Shaping a nanobody against a mycobacterial anti-sigma factor antagonist

Our target is an anti-sigma factor antagonist from the Mycobacteriaceae, and our binder is a nanobody of 126 residues, numbered straight along the chain rather than by an antibody scheme.

Here is the target: MDGQLCTENWVGRVAVVAASGDLDMLTAPQLRDAVQAALAKDPTGLIVDLTSVEFLGSAGMQVLMETHNQTDGAQTRFAVVADGPATSRPLKITGIADLIDLFSSLDDALGNLTA

And here is the starting binder: QVQLQESGGGLVQAGGSLRLSCAASGSDFLILAAGWYRQAPGKEREFVAGIDLANSTDYADSVKGRFTISRDNAKNTVYLQMNSLKPEDTAVYYCAVEVVVFYRGRGIGLDRDTYWGQGTQVTVSS

Modelled complex:
């Protein structure tokens, strides 16, 4: 079932959007919608947590780059949590990891965005 | 397996405008960088404009201020807006894209490759 892919949680004024399963053309729109819903609530930070993602395809990466472009120079800071062969490795190989704030754990990302 | 389809070339009078398009299609891929190159008869292919993943752009000096490169990631399409065209802009224009193609069937695999369009003729009459 390609239904509920994403959850939204908050740590103070930082929104955490956690995704799971595959991020491909069929499912990336759910992540995009979740990110936009979180941003509409005016967070001081937004974390996209990919820890439970099993495949990060081009459609998912496009959502991350759109989010980066939307938040770059804005008041909301954006970070991504990824540590594994399905997520952080493709992000590094594509060069996206050099453009976004990438952390290996949610605690590290939260520490950075709330400091 | 990425295919490129270029469009938008043709004949135009000096001072006119054209918009070239380069649409990429295929299986799961991401465009890392794209550019336009041109080749006039008897000359070497030369860089015209480029755009990277972060939307940073670069232009040949001869086209700065007249040409604008852009990309639409939702459509996997790269554009070249050409304004204030001059006879010396007459050339075959080529789109080039650097992509990463994603595979699942052999684990998580990534191929990086460069694809070129077939070229589209732009002719600027005086």

The site spans helices and loops. The target's helices supply a largely nonpolar surface, including Met61, Met65, Pro90, Ile93, Thr94 and Leu99, while its loops supply Phe55, Leu56 and two acids, Asp22 and Asp24. Every structure and outcome we discuss is a prediction from a structural model, plausible but untested by experiment.

We begin in the binder's CDR1, changing phenylalanine 29 to tyrosine and leucine 30 to valine. With both installed, the model predicts an inferior binder. Originally, the backbone of Phe29 hydrogen bonds to the target's Ser58, and Leu30 rests against Met61, Gln62 and Thr94. The variant cannot be placed reliably on the target, and we cannot tell which substitution is responsible.

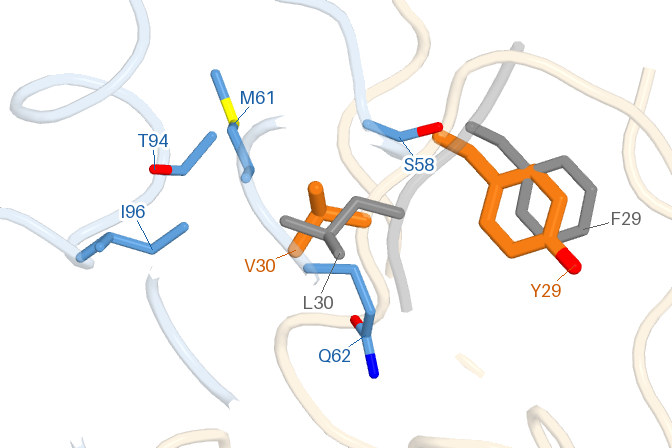
Phenylalanine 29 to tyrosine and leucine 30 to valine near Ser58, Met61, Gln62 and Thr94, with old side chains gray, new ones orange and target residues blue. Throughout, dashed lines are the polar contacts of just the one model drawn; the text counts only contacts that most of the models share.

In CDR3, we change phenylalanine 102 to arginine and arginine 104 to tyrosine. Following these substitutions, the binder is expected to hold the target less tightly. Phe102 normally covers the target's Gly57, Ser58 and Met61, while Arg104 forms salt bridges with Asp22 and Asp24 and leans on Phe55. Again the model finds no dependable arrangement. Putting a charge on a nonpolar patch could be costly, and so could taking one away from the acids.

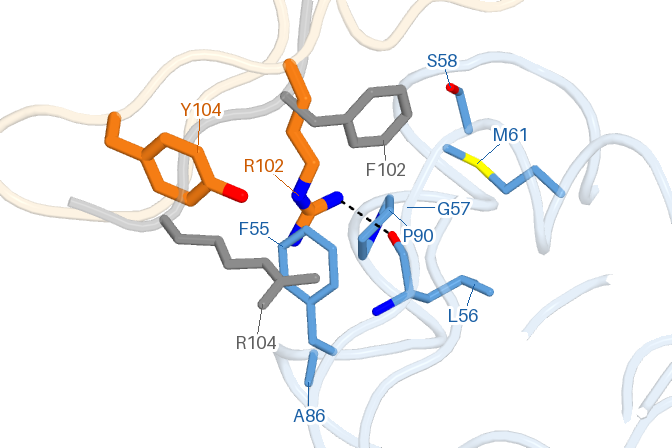
Phenylalanine 102 to arginine and arginine 104 to tyrosine, with the target's Phe55, Gly57, Ser58 and Met61.

Further along CDR3, leucine 110 to lysine leaves predicted binding about the same. Leucine lies against the target's Pro90 and Ile93, whereas lysine only grazes Ile93, and the binder's Ile108 shifts from Ala86 to Arg89. That contact can apparently be thinned at little cost. We keep leucine.

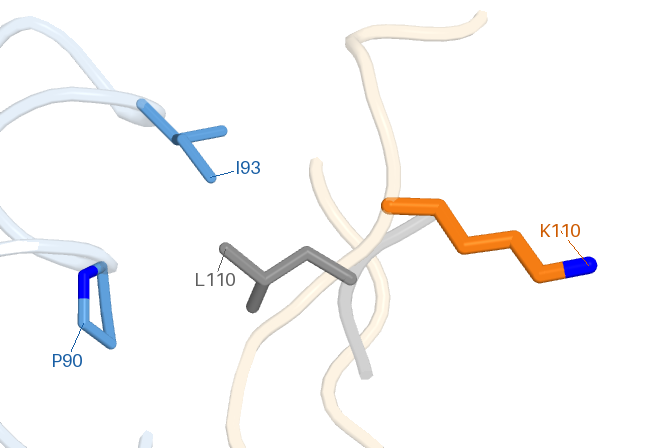
Leucine 110 to lysine beside the target's Pro90 and Ile93.

Under leucine 30 to threonine, modelled binding is worse. Leucine's contacts with the target's Met61, Gln62 and Thr94 give way to an uncertain placement of the whole binder. Threonine, like the valine we saw earlier, is short and branches close to the backbone, so this position may need more reach.

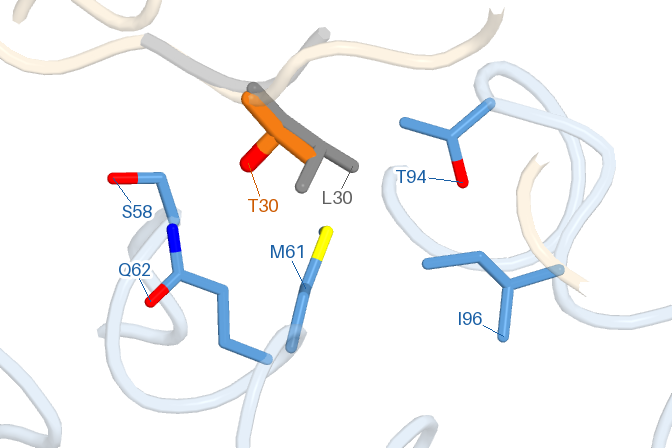
Leucine 30 to threonine near the target's Met61, Gln62 and Thr94.

The change of leucine 110 to phenylalanine is computed to be about neutral. The ring meets the same target residues as leucine, Pro90 and Ile93, so the extra bulk seems to fit without adding anything. The starting binder remains the best design so far.

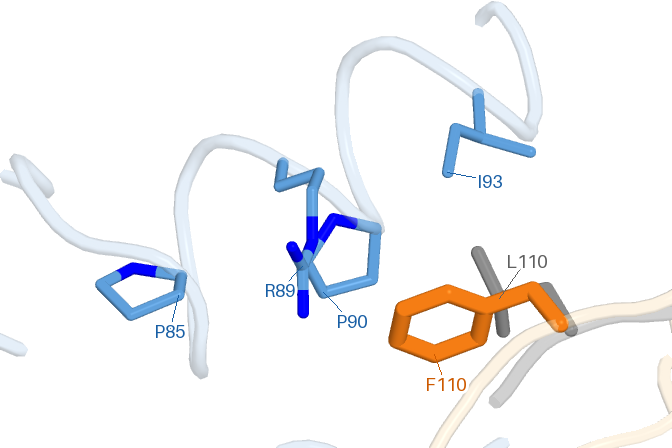
Leucine 110 to phenylalanine among the target's Arg89, Pro90 and Ile93.

Also in CDR3, isoleucine 108 to glutamine gives a stronger predicted hit than the best design so far. Isoleucine touches the target's Ala86. Glutamine instead lies along Phe55 and hydrogen bonds to the backbone of Leu56. An accessible backbone group welcomes a polar partner, which an amide can supply and a hydrocarbon cannot, and that probably explains the gain. We carry Gln108 forward.

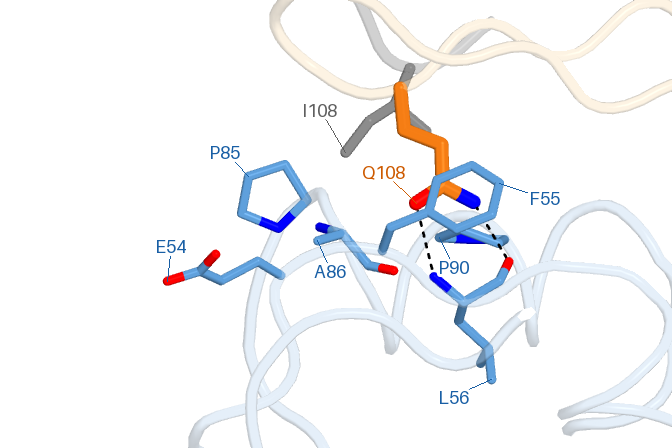
Isoleucine 108 to glutamine with the target's Phe55, Leu56 and Ala86.

With arginine 104 to histidine installed, we expect an inferior binder. Histidine keeps the contact with the target's Phe55 but loses the salt bridges to Asp22 and Asp24. It is shorter and mostly uncharged at neutral pH, which suggests that a ring against Phe55 cannot replace a positive charge reaching the acids. Arginine stays.

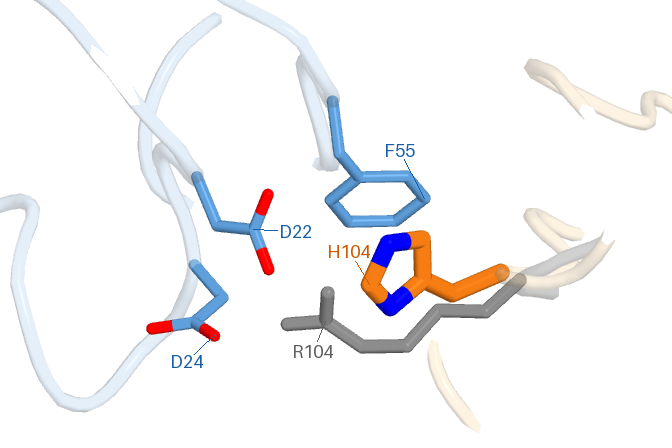
Arginine 104 to histidine near the target's Asp22, Asp24 and Phe55.

Following phenylalanine 29 to serine, the binder is predicted to grip the target more tightly. The backbone hydrogen bond to the target's Ser58 fades to a light touch, but two contacts appear elsewhere. The binder's framework residue Asn73 makes a backbone hydrogen bond with Gln62, and its Gln108 reaches Pro90. Perhaps removing the bulky ring lets the nanobody settle differently. Ser29 joins the best design so far.

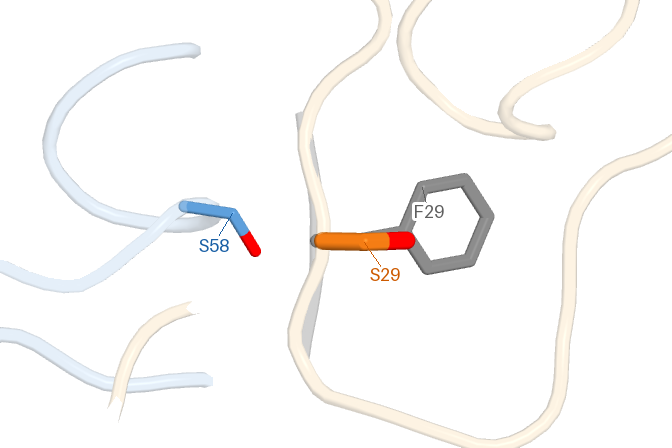
Phenylalanine 29 to serine beside the target's Ser58.

In this binder, leucine 30 to phenylalanine makes little difference to computed binding. By now leucine only brushes the target's Ser58, Met61, Gln62, Thr94 and Ile96. Phenylalanine sits more firmly on Ser58, Met61 and Ile96, and the binder's Leu53 picks up Gly95. A large nonpolar side chain is evidently tolerated, but fuller contact brings no clear benefit, so leucine stays.

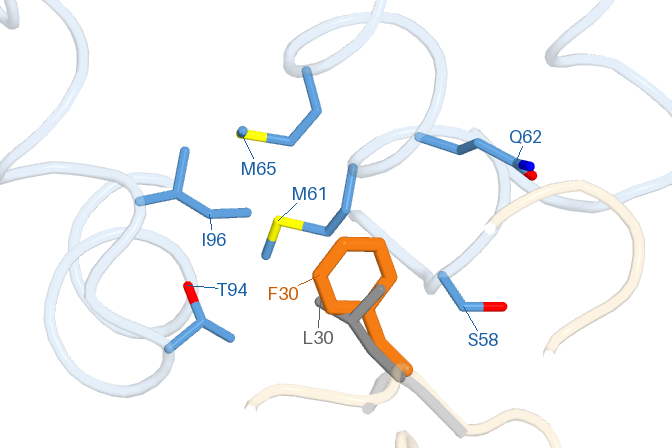
Leucine 30 to phenylalanine among the target's Ser58, Met61, Gln62, Thr94 and Ile96.

Under leucine 110 to isoleucine, predicted binding is worse. Both side chains contact the target's Pro90 and Ile93, yet the binder's Gln108 loses its hydrogen bond to Leu56. Unlike leucine, lysine and phenylalanine, isoleucine branches at its first side-chain carbon, which may disturb the loop, although lysine and phenylalanine were tried before Gln108 was present. We stay with leucine.

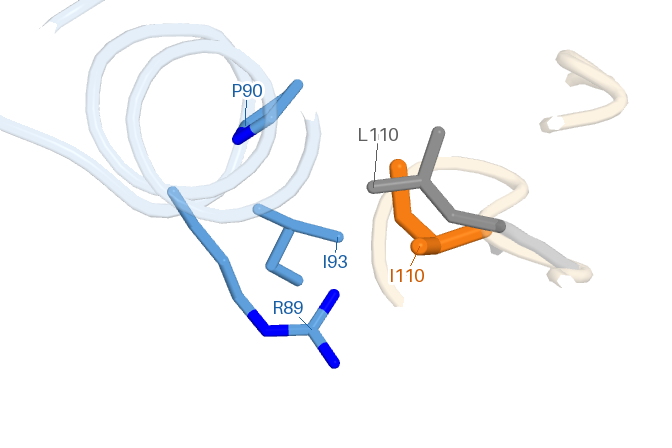
Leucine 110 to isoleucine with the target's Arg89, Pro90 and Ile93.

Changing glutamine 108 to valine together with arginine 112 to glutamate hurts modelled binding severely. Gln108 has been touching the target's Phe55, Leu56 and Pro90 and bonding to the Leu56 backbone, while Arg112, also in CDR3, bonds to the backbone of Ile93. The variant has no trustworthy position on the target. Neither new side chain can ordinarily donate a hydrogen bond, but this pair does not tell us how the cost divides.

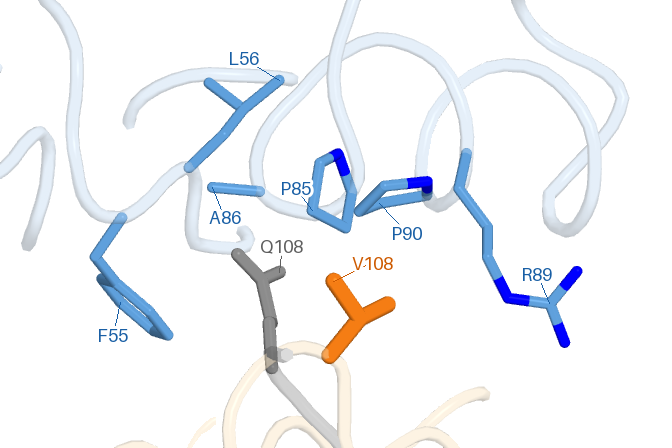
Glutamine 108 to valine near the target's Phe55, Leu56 and Pro90.

The binder with tyrosine 103 to isoleucine, in CDR3, is a weaker predicted hit than the best design so far. Either residue merely skims the target's Phe55, so the contacts do not explain the result. We keep tyrosine.

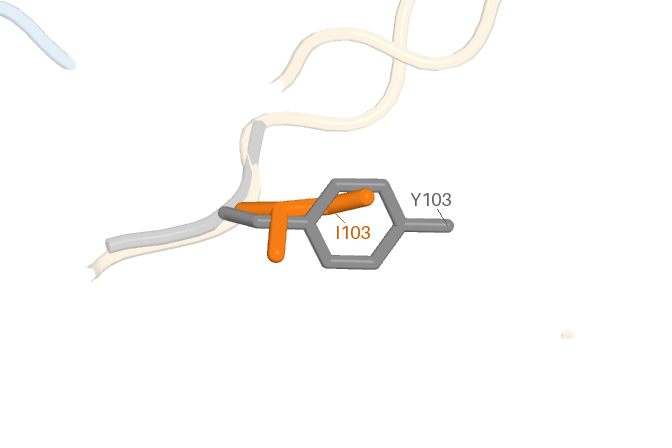
Tyrosine 103 to isoleucine, with no target residue close enough to be drawn.

With leucine 32 to isoleucine in CDR1 and leucine 53 to isoleucine in CDR2, the model predicts a superior binder. Position 32 stays against the target's Thr94, while position 53 holds Ile96 and Leu99 and adds Met65 and Gly95. In CDR3, Phe102 gains the target's Thr94, Gln108 gains Ala86, and Leu110 gains Arg89. The chemistry is unchanged, so a better fit of shapes is the likely reason, though neither substitution can take the credit alone. Both go forward.

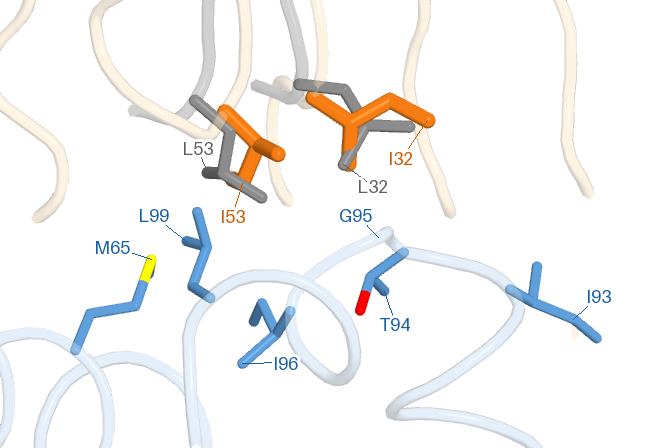
Leucine 32 to isoleucine and leucine 53 to isoleucine with the target's Met65, Thr94, Gly95, Ile96 and Leu99.

Following phenylalanine 102 to leucine and glutamine 108 to leucine, the binder is expected to hold on far less tightly. Leu102 retains the target's Phe55, Gly57, Ser58 and Met61 but loses Thr94. Leu108 makes no lasting contact, giving up Phe55, Ala86, Pro90 and the bond to Leu56. The binder's Leu30 and Asn73 also come away from Met65. More contacts vanish at 108 than at 102, but either substitution may contribute.

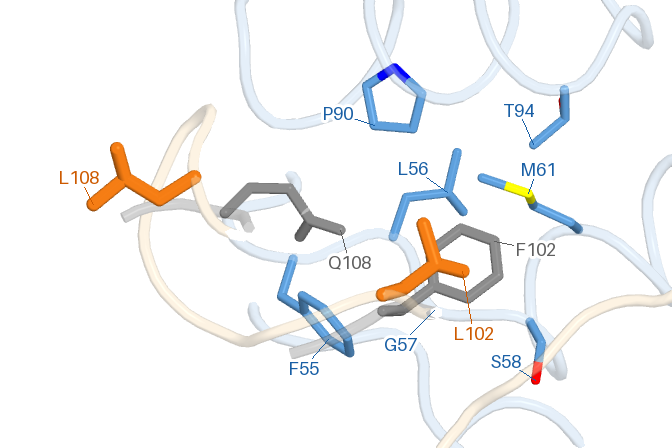
Phenylalanine 102 to leucine and glutamine 108 to leucine with the target's Phe55, Leu56, Gly57, Ser58, Met61, Pro90 and Thr94.

On its own, glutamine 108 to valine sharply reduces predicted binding. Valine just grazes the target's Pro85, abandoning Phe55, Ala86, Pro90 and the Leu56 hydrogen bond, and the binder's Asn73 again leaves Met65. This substitution is therefore enough to cause a large loss. Since isoleucine also falls short, glutamine's reach and polar tip seem to be what this pocket rewards, and we retain it.

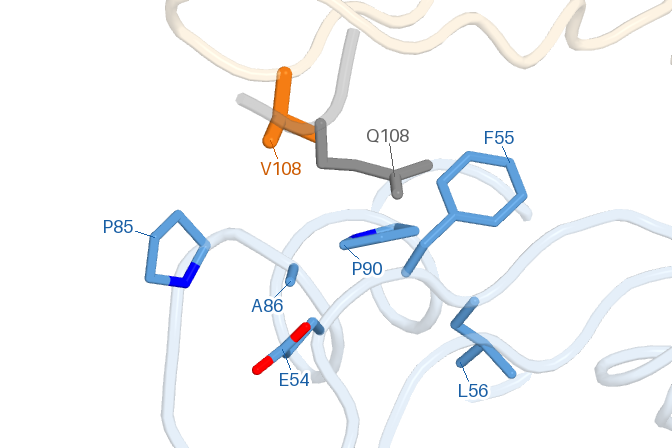
Glutamine 108 to valine among the target's Phe55, Leu56, Pro85, Ala86 and Pro90.

Under glycine 105 to serine, in CDR3, computed binding is better. Neither residue touches the target consistently, so the contacts offer no explanation. Serine might restrain a flexible loop, but that is conjecture. We keep it.

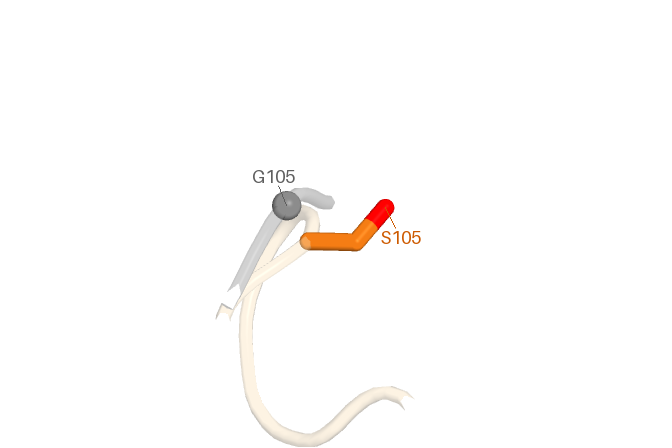
Glycine 105 to serine, with no target residue near enough to be shown.

That gives us the best design overall, carrying Ser29, Ile32, Ile53, Ser105 and Gln108. It is predicted to bind far better than the starting nanobody, and the model is confident about its interface.

Its sequence is: QVQLQESGGGLVQAGGSLRLSCAASGSDSLIIAAGWYRQAPGKEREFVAGIDIANSTDYADSVKGRFTISRDNAKNTVYLQMNSLKPEDTAVYYCAVEVVVFYRSRGQGLDRDTYWGQGTQVTVSS

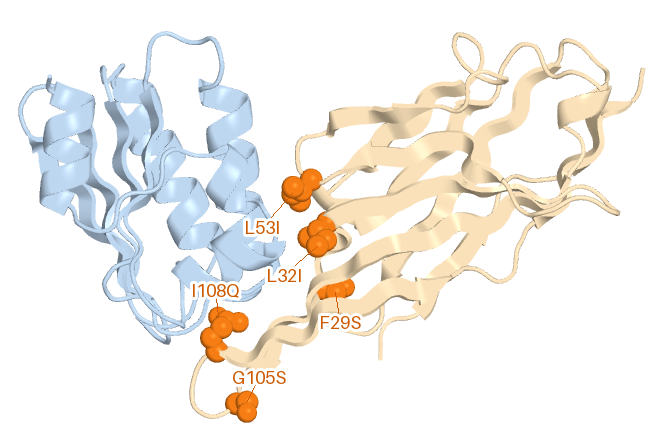
The whole final complex, with the target pale blue, the binder pale orange and side chains that differ from the start as orange spheres.

So what does this target want? Above all, the predictions favor two polar anchors in the binder's CDR3: glutamine at 108, bonding to the target's Leu56 backbone, and arginine at 104, pairing with Asp22 and Asp24. Alongside them, they favor nonpolar cover for the helices, with the binder's Phe102 over Met61 and Thr94, leucine or phenylalanine at 30, and the isoleucine pair at 32 and 53 against Thr94 and the Met65, Ile96 and Leu99 patch. The binder's Asp28 and Asn73 add hydrogen bonds to Ser58 and Gln62, though neither was varied. Positions with little direct contact matter too, with serine preferred at 29 and 105, and tyrosine over isoleucine at 103.

The predictions argue against swapping glutamine 108 for an aliphatic residue, removing the charge at 104, placing a short branched side chain at 30, or putting isoleucine at the otherwise tolerant position 110.